The target is an EthD domain-containing protein from Actinomycetota.

Target sequence: MPATSPARPSSATEARSSAYDDRTRSHRTWRDGDDTMIRLITLLKRKPGTTHEEFLRYWFDVHGPLIANSSAADYVTRYEQHPTAWPPAGSLDDEPEWDGVTIQEFESVESFWAHTAEADFPAMQADIERFLDPTALQWTLTEAPNVVVDRP

Starting minibinder: SLTTEEYLKALELFVRQIFKNGYSKPAPKVVEARVEKTAGEKDPELYKKLKKRAEELIKKYEKEEKEKQ

Predicted starting complex, target first:
């Protein structure tokens, strides 16, 4: 889901992940105990009849700035656009299923839902249909990551 | 600004995404909050149209979800 709105979310504590966390292992800093960020991870497929390059140009040059300048974006503490690793021109490889991924950070699940109620959120959703296949959108909300490998 | 048709289309995307991602229980509350903020008392005609559409969409997806279970 695209985001944006000015907000002062209160501190949200309900999203903290602690299922398998053991505070007695905190001498290892693989995960801060205060990381309560909720991350929205969204898979994107380009609009049928468009190319991956056309998708990237609109996504980066039009949609991204639209989001950044909207009120609903104020709920988002970090917003990343991750273009899919793409086969080089002339490759015989099949094109990847997904054109990109967004990762958006919120202080809580409550903050995530609050931004969807902002007055300019519908305009962000309407913009999706200019460059994405809206029937292909898939997303999930994740809690703070459990770091398994963290090499220098 | 968006036209009424654009608002209705954005609402449809929103409701569909909520149900597709497993949030059918909070859907009525979340969708109503959005419709109120979008129009509320400031645009009564748009509010009426969005509210009616939201109710139709929620009913549709609740039925489809039950039939898939």
């Amino acid at each position: 889901m695209p985001a944006t709105s000015p907000a002062r979310p209160s501190s949200a504590t309900e999203a903290r992940s602690s299922a398998y966390d053991d505070r007695t292992r905190s001498h290892r800093t693989w995960r801060d105990g205060d990381d309560t960020m909720i991350r929205l991870i969204t898979l994107l497929k380009r609009k049928p009849g468009t190319t991956h390059e056309e998708f990237l140009r609109y996504w980066f040059d039009v949609h991204g700035p639209l989001i950044a300048n909207s009120s609903a974006a104020d709920y988002v503490t970090r917003y990343e656009q991750h273009p899919t690793a793409w086969p080089p021109a002339g490759s015989l490889d099949d094109e990847p299923e997904w054109d990109g991924v967004t990762i958006q950070e919120f202080e809580s699940v409550e903050s995530f839902w609050a931004h969807t109620a902002e007055a300019d959120f519908p305009a962000m959703q309407a913009d999706i249909e200019r460059f994405l296949d809206p029937t292909a959108l898939q997303w999930t909300l994740t809690e703070a990551p459990n770091v398994v490998v963290d090499r220098p | 600004s968006l036209t009424t048709e654009e608002y209705l289309k954005a609402l449809e995307l929103f409701v569909r995404q909520i149900f597709k991602n497993g949030y059918s229980k909070p859907a009525p509350k979340v969708v109503e909050a959005r419709v109120e903020k979008t129009a509320g008392e400031k645009d009564p005609e748009l509010y009426k149209k969005l509210k009616k559409r939201a109710e139709e969409l929620i009913k549709k997806y609740e039925k489809e979800e039950k039939e898939k279970q």

Every structure here, and every verdict on whether binding rises, falls or holds, is computed rather than measured.

## Round 1: Asn21

The binder's Asn21 rests against the target's Trp139 and hydrogen bonds to its backbone. What happens with alanine in place of Asn21?

Predicted binding is essentially unchanged, so the starting design remains the reference, the best so far on which each round builds. Alanine loses the hydrogen bond but still touches Trp139, and the binder's Leu13 picks up the target's Pro134. That bond appears dispensable here.

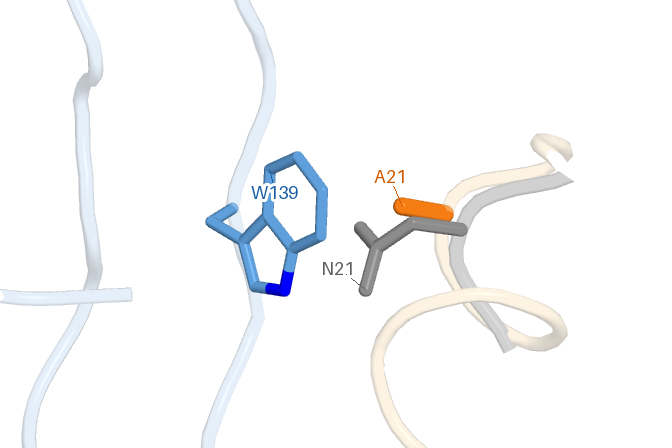
Alanine in place of Asn21 beside the target's Trp139, with the old side chain gray, the new one orange and the target blue. Dashes in these pictures mark polar contacts in a single prediction; some don't hold up in repeat predictions, and the text doesn't count them.

## Round 2: Tyr7 and Phe14

In the binder's first helix, Tyr7 lies against the target's Pro122, and Phe14 against its Thr116, Phe121 and Gln125. How do glutamine in place of Tyr7 and tyrosine in place of Phe14 fare?

The pair underperforms in silico and is dropped. Tyr14 keeps the old ring's partners and adds a hydrogen bond to Thr116, but Gln7 only grazes Pro122. Thinner packing there may be the cost, though neither edit is tested alone.

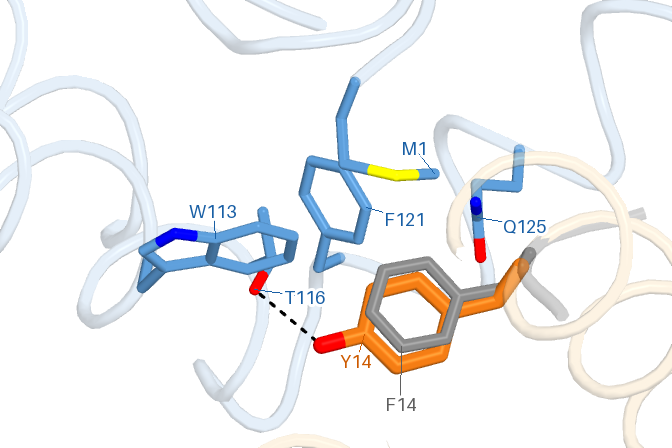
Tyrosine in place of Phe14, near the target's Thr116, Phe121 and Gln125.

## Round 3: Leu2, Lys9 and Ile18

The binder's Leu2 covers the target's Pro122, Ala123 and Ala126, while Lys9 forms a salt bridge with the target's Glu129 and Ile18 meets its Trp113. What comes of phenylalanine in place of Leu2, glutamate in place of Lys9 and phenylalanine in place of Ile18?

Computed binding goes down sharply. The binder can no longer be placed reliably, so there are no contacts to read. Repulsion between the new glutamate and Glu129 is plausible, as is crowding by either ring.

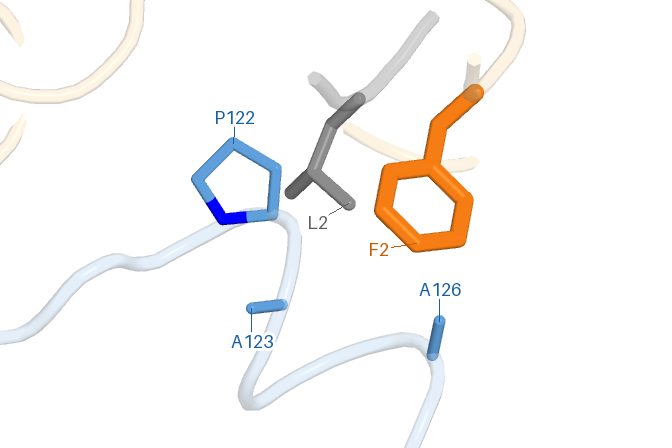
Phenylalanine in place of Leu2, with the target's Pro122, Ala123 and Ala126.

## Round 4: Arg34 and Thr38

From the binder's second helix, Arg34 leans on the target's Pro122 and hydrogen bonds to its Gln125, while Thr38 just brushes that proline. What about tyrosine in place of Arg34 and isoleucine in place of Thr38?

This variant is inferior by the score. Tyr34 keeps both interactions and adds the target's Phe121, and Ile38 settles onto Pro122. The contacts look richer and don't explain the loss.

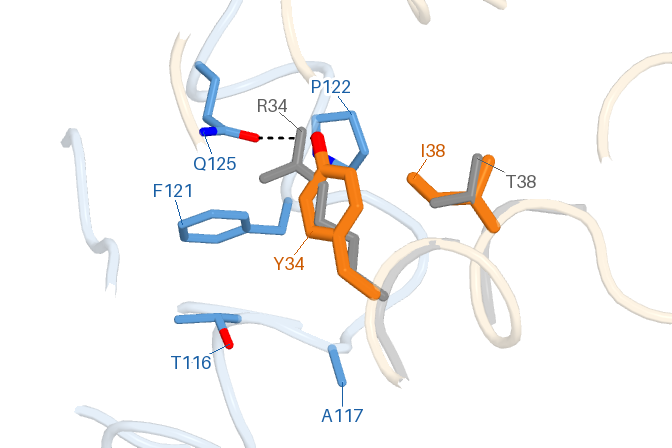
Tyrosine in place of Arg34 and isoleucine in place of Thr38, near the target's Phe121, Pro122 and Gln125.

## Round 5: Leu2, Arg16 and Gln17

The binder's Arg16 hydrogen bonds to the backbone of the target's Pro134, Gln17 bonds to its Trp139, and Leu2 covers the patch around its Pro122. What follows from isoleucine in place of Leu2, histidine in place of Arg16 and isoleucine in place of Gln17?

Together they are predicted to be very harmful, and no trustworthy complex emerges. Isoleucine's side chain cannot make glutamine's hydrogen bond, which may matter, but any of the edits could contribute.

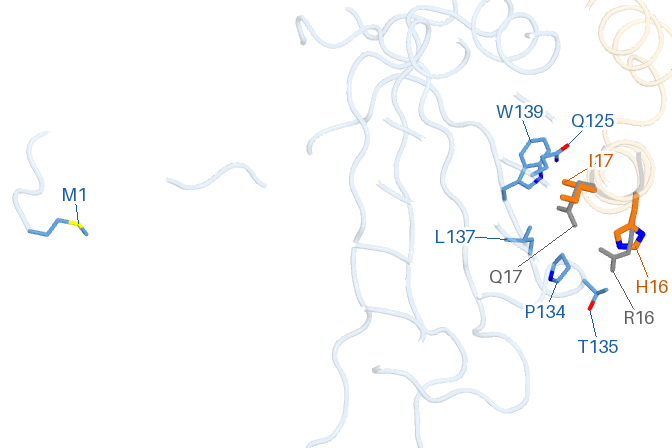
Histidine in place of Arg16 and isoleucine in place of Gln17, near the target's Pro134 and Trp139.

## Round 6: Leu2

Leu2 reaches the target's Pro122, Ala123 and Ala126 from the binder's opening loop. What does glycine in place of Leu2 do on its own?

Predicted binding is greatly reduced. Glycine makes no lasting contact and the binder shifts: its Ala10 moves from Pro122 to the target's Phe121 and Gln125, both of which the binder's Phe14 loses. Leucine probably works as a hydrophobic anchor that keeps the helix in register.

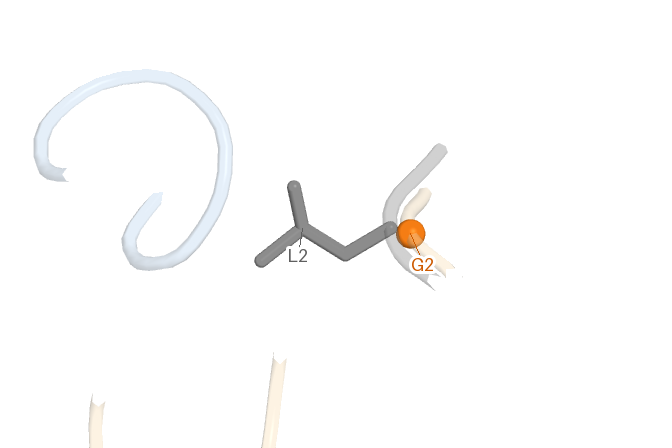
Glycine in place of Leu2, with the old binder laid onto the new pose.

## Round 7: Thr4, Phe14 and Arg16

The binder's Thr4 has no regular partner, Phe14 sits against the target's Thr116, Phe121 and Gln125, and Arg16 bonds to the target's backbone at Pro134. What is the effect of aspartate in place of Thr4, tyrosine in place of Phe14 and phenylalanine in place of Arg16?

Computed binding goes up, and all three edits enter the reference. Tyr14 hydrogen bonds to Thr116 and packs against it and the target's Met1. Phe16 merely skims the target's Pro134 and Thr135, and Asp4 stays unengaged.

Elsewhere, the binder's Leu13 meets Pro134, its Gln17 bonds to that proline's backbone, and its Tyr23 reaches the target's Leu141. The gain may reflect this broader settling, but no single edit can claim it.

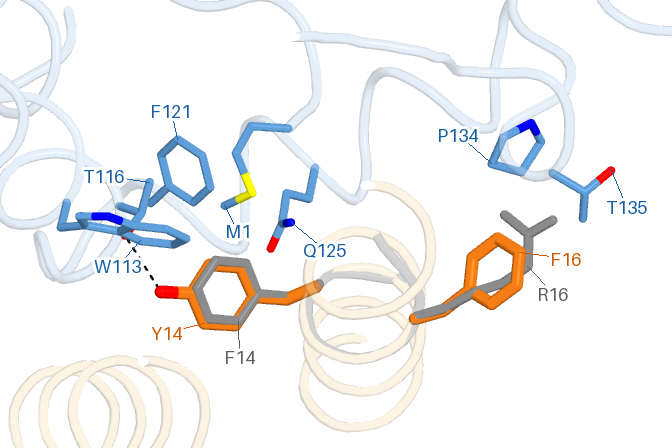
Tyrosine in place of Phe14 and phenylalanine in place of Arg16, with the target's Met1, Thr116, Pro134 and Thr135.

## Round 8: Lys68

Lys68, in the binder's third helix, makes no sustained contact with the target. Does arginine in place of Lys68 matter?

The edit is predicted to be harmless but brings no clear gain, so the reference stands. Arginine also stays clear of the target and keeps the positive charge, which likely explains the tie.

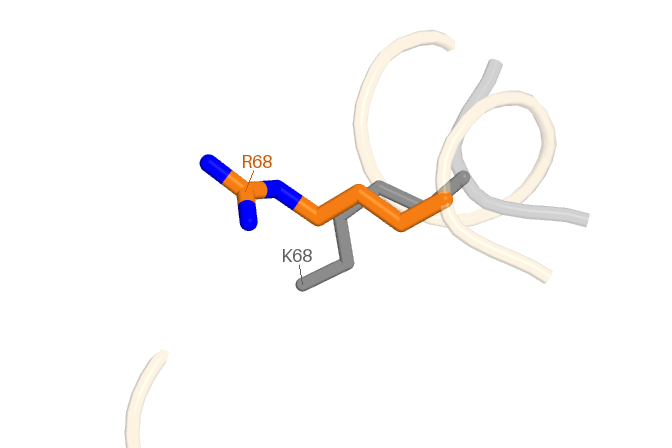
Arginine in place of the binder's Lys68.

## Round 9: Tyr23

From a binder loop, Tyr23 nestles against the target's Trp113, Trp139 and Leu141. How does valine in place of Tyr23 compare?

It is far inferior by the score. Valine still touches both tryptophans but loses Leu141. This broad hydrophobic patch seems to need the reach and flat face of an aromatic ring.

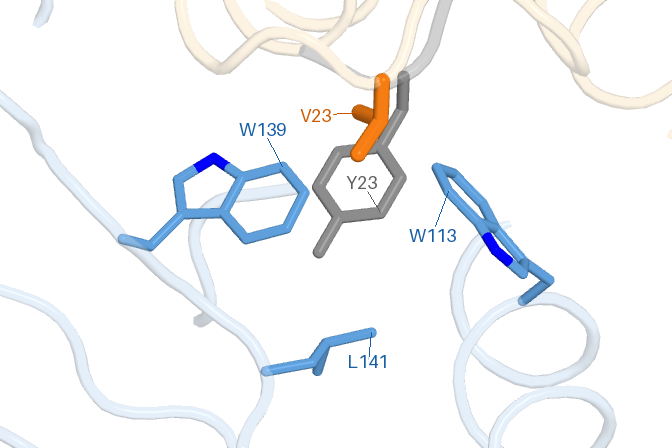
Valine in place of Tyr23, beside the target's Trp113, Trp139 and Leu141.

## Round 10: Tyr14

The binder's Tyr14 touches the target's Met1 and Thr116, hydrogen bonding to the latter. What changes with histidine in place of Tyr14?

Computed binding goes down. Histidine trades those contacts for the target's Gln125. The binder's Gln17 also loses its bond to the target's Trp139, and the binder's Arg34 leaves the target's Ala117. A smaller, more polar ring may seat the helix less well.

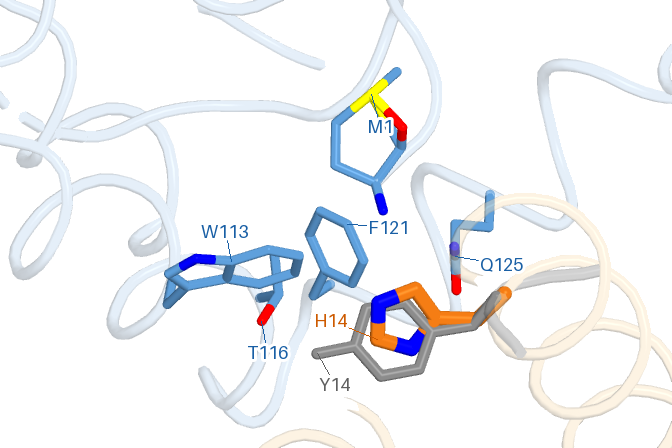
Histidine in place of Tyr14, near the target's Met1, Thr116 and Gln125.

## Round 11: Ala10

Ala10, in the binder's first helix, touches only the target's Pro122. What happens with glutamine in place of Ala10?

The variant outperforms the reference in silico and replaces it. Gln10 keeps Pro122, adds the target's Gln125 and Ala126, and hydrogen bonds to the Ala126 backbone and the target's Glu129. Alanine apparently leaves room that a longer side chain can fill, with polar partners waiting for its amide.

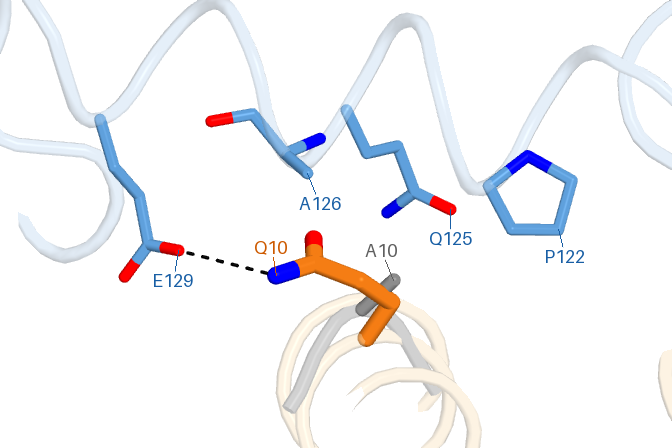
Glutamine in place of Ala10, with the target's Pro122, Gln125, Ala126 and Glu129.

## Round 12: Tyr23 and Thr38

The binder's Tyr23, still against the target's Trp113, Trp139 and Leu141, now also bonds to the Leu141 backbone, while Thr38 hardly reaches the target's Pro122. What of arginine in place of Tyr23 and leucine in place of Thr38?

Predicted binding is severely reduced, with no dependable placement of the binder. A charge in that hydrophobic patch is the likelier culprit, given round 9, although the leucine cannot be cleared.

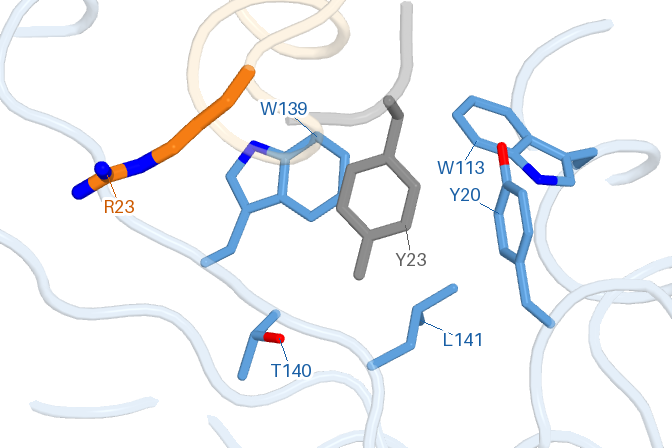
Arginine in place of Tyr23, laid onto the earlier pose beside the target's Trp113, Trp139 and Leu141.

## Round 13: Tyr14

The binder's Tyr14 continues to touch and hydrogen bond to the target's Thr116. How does lysine in place of Tyr14 fare?

It underperforms badly in silico, leaving the bound arrangement uncertain. Together with the histidine result, this suggests that the site prefers a large, mostly nonpolar ring.

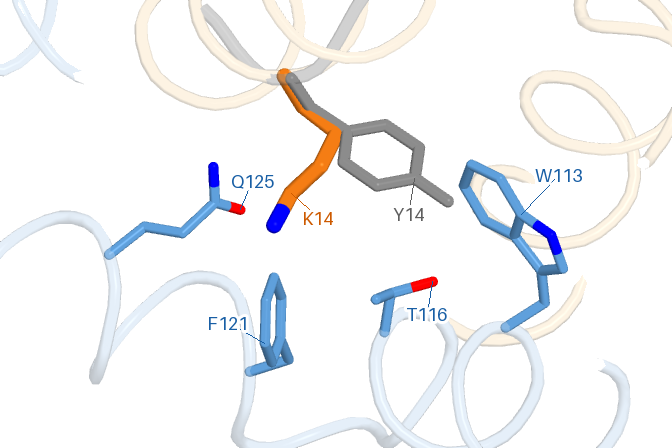
Lysine in place of Tyr14, laid onto the earlier pose near the target's Thr116 and Phe121.

## Round 14: Tyr7 and Lys9

The binder's Tyr7 rests on the target's Pro122, and Lys9 pairs its charge with the target's Glu129. What results from glutamine in place of Tyr7 and histidine in place of Lys9?

Predicted binding is improved, and both edits join the reference. Gln7 holds on to Pro122, while His9 lies against Glu129 and hydrogen bonds to it. The binder's Leu13 also meets Glu129, though Gln10 loses its bond to the target's Ala126.

A closer fit around Glu129 may outweigh the lost salt bridge. Gln7 also appears in the losing pair of round 2, so its own contribution is unclear.

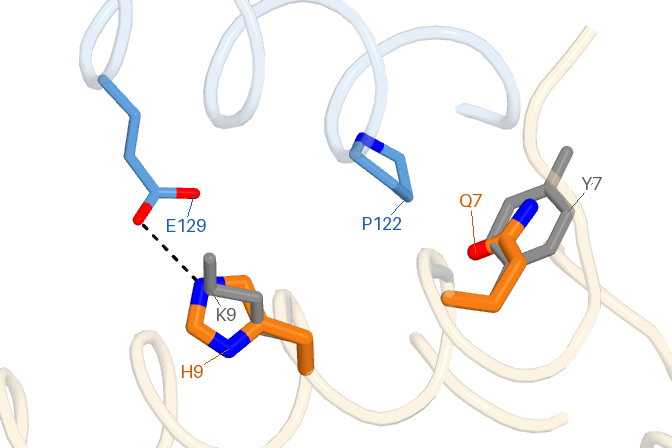
Glutamine in place of Tyr7 and histidine in place of Lys9, with the target's Pro122 and Glu129.

## Round 15: Phe16

Phe16, within the binder's first helix, now lies against the target's Thr135. What does proline in place of Phe16 do?

Computed binding goes down steeply. Proline finds no stable partner, the binder's Gln17 and Asn21 lose their bonds to the target's backbone, and Gln10 leaves the target's Pro122. Lacking the backbone hydrogen that a helix relies on, proline probably distorts this stretch.

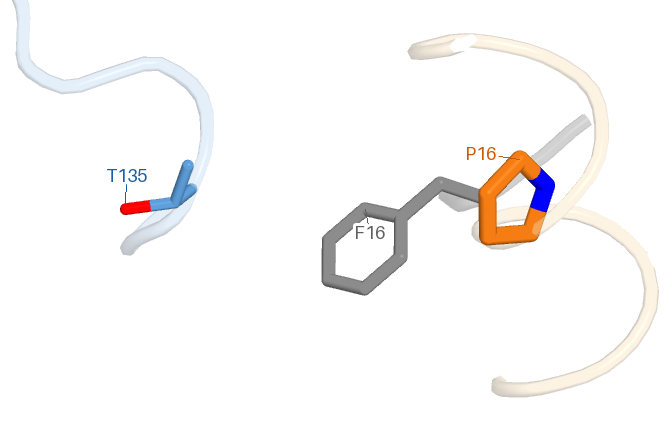
Proline in place of Phe16, beside the target's Thr135.

## Round 16: Gln17

The binder's Gln17 hydrogen bonds to both the target's Trp139 and its Pro134 backbone. How does glutamate in place of Gln17 compare?

The edit is predicted to be harmful. Both bonds vanish, leaving only glancing contact. Glutamate has nearly the same shape but lacks the amide hydrogens that a backbone carbonyl needs, a likely reason for the loss.

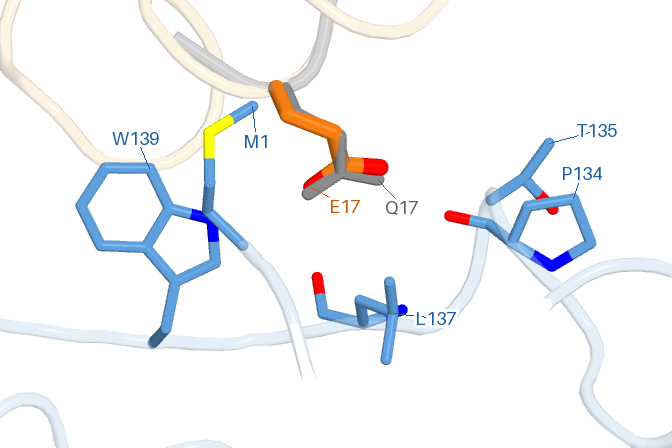
Glutamate in place of Gln17, near the target's Pro134, Leu137 and Trp139.

## Round 17: Leu2, Asn21 and Arg34

The binder's Leu2 covers the target's Pro122 and Ala123. Its Asn21 touches the target's Gln138 and Trp139, bonding to the latter's backbone, and its Arg34 meets the target's Ala117 and bonds to Gln125. What comes of valine in place of Leu2, histidine in place of Asn21 and phenylalanine in place of Arg34?

The combination is far inferior by the score. His21 adds hydrogen bonds and Phe34 finds the target's Phe121 and Pro122, but Val2 disengages and the binder's Tyr23 loses its bonds to the target's Thr140 and Leu141. Losing the leucine anchor would fit round 6, though the blame cannot be divided.

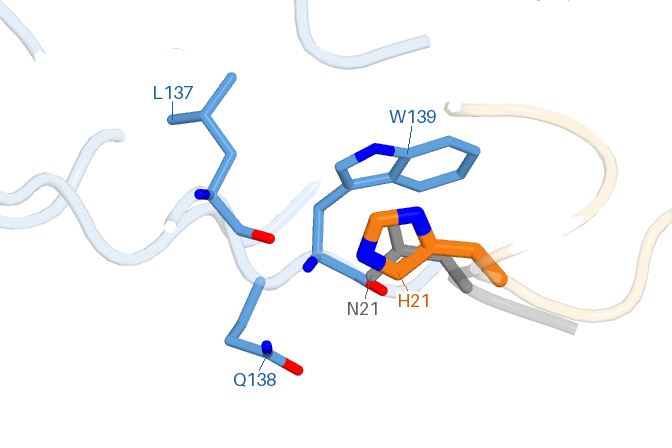
Histidine in place of Asn21, with the target's Leu137, Gln138 and Trp139.

## What this target wants

The best design overall is the reference from round 14: SLTDEEQLHQLELYVFQIFKNGYSKPAPKVVEARVEKTAGEKDPELYKKLKKRAEELIKKYEKEEKEKQ

It carries Asp4, Gln7, His9, Gln10, Tyr14 and Phe16. It is far superior to the start by the score, and its interface is predicted with confidence.

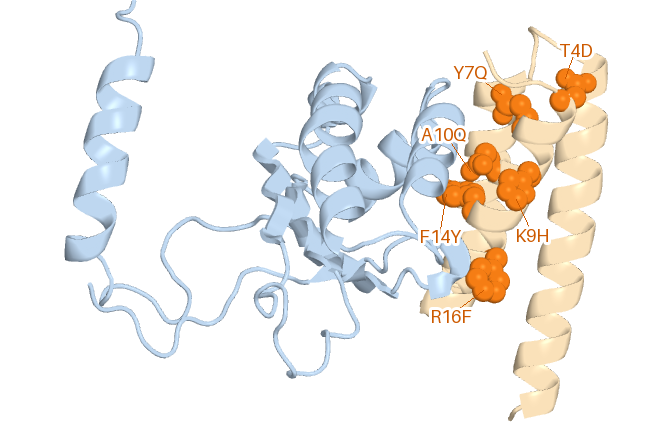
The final complex, with the target pale blue, the binder pale orange and side chains that differ from the start as orange spheres.

The predictions favor a binder helix anchored at both ends: Leu2 on the target's Pro122 and Ala123, and Tyr23 across the target's Trp113, Trp139 and Leu141. Between them, position 14 suits a large aromatic ring against the target's Thr116 and Phe121.

They also favor neutral amides at binder positions 10 and 17, the first bonding to the target's Glu129 and the second to its Pro134 backbone and Trp139. Support for the binder's His9 and Phe16, and for keeping Arg34, comes from combined edits and is less certain. Binder position 21 tolerates alanine, and position 68 arginine.

The predictions argue against shrinking either anchor, putting histidine or lysine at position 14, making position 17 acidic, or placing proline within the binding helix.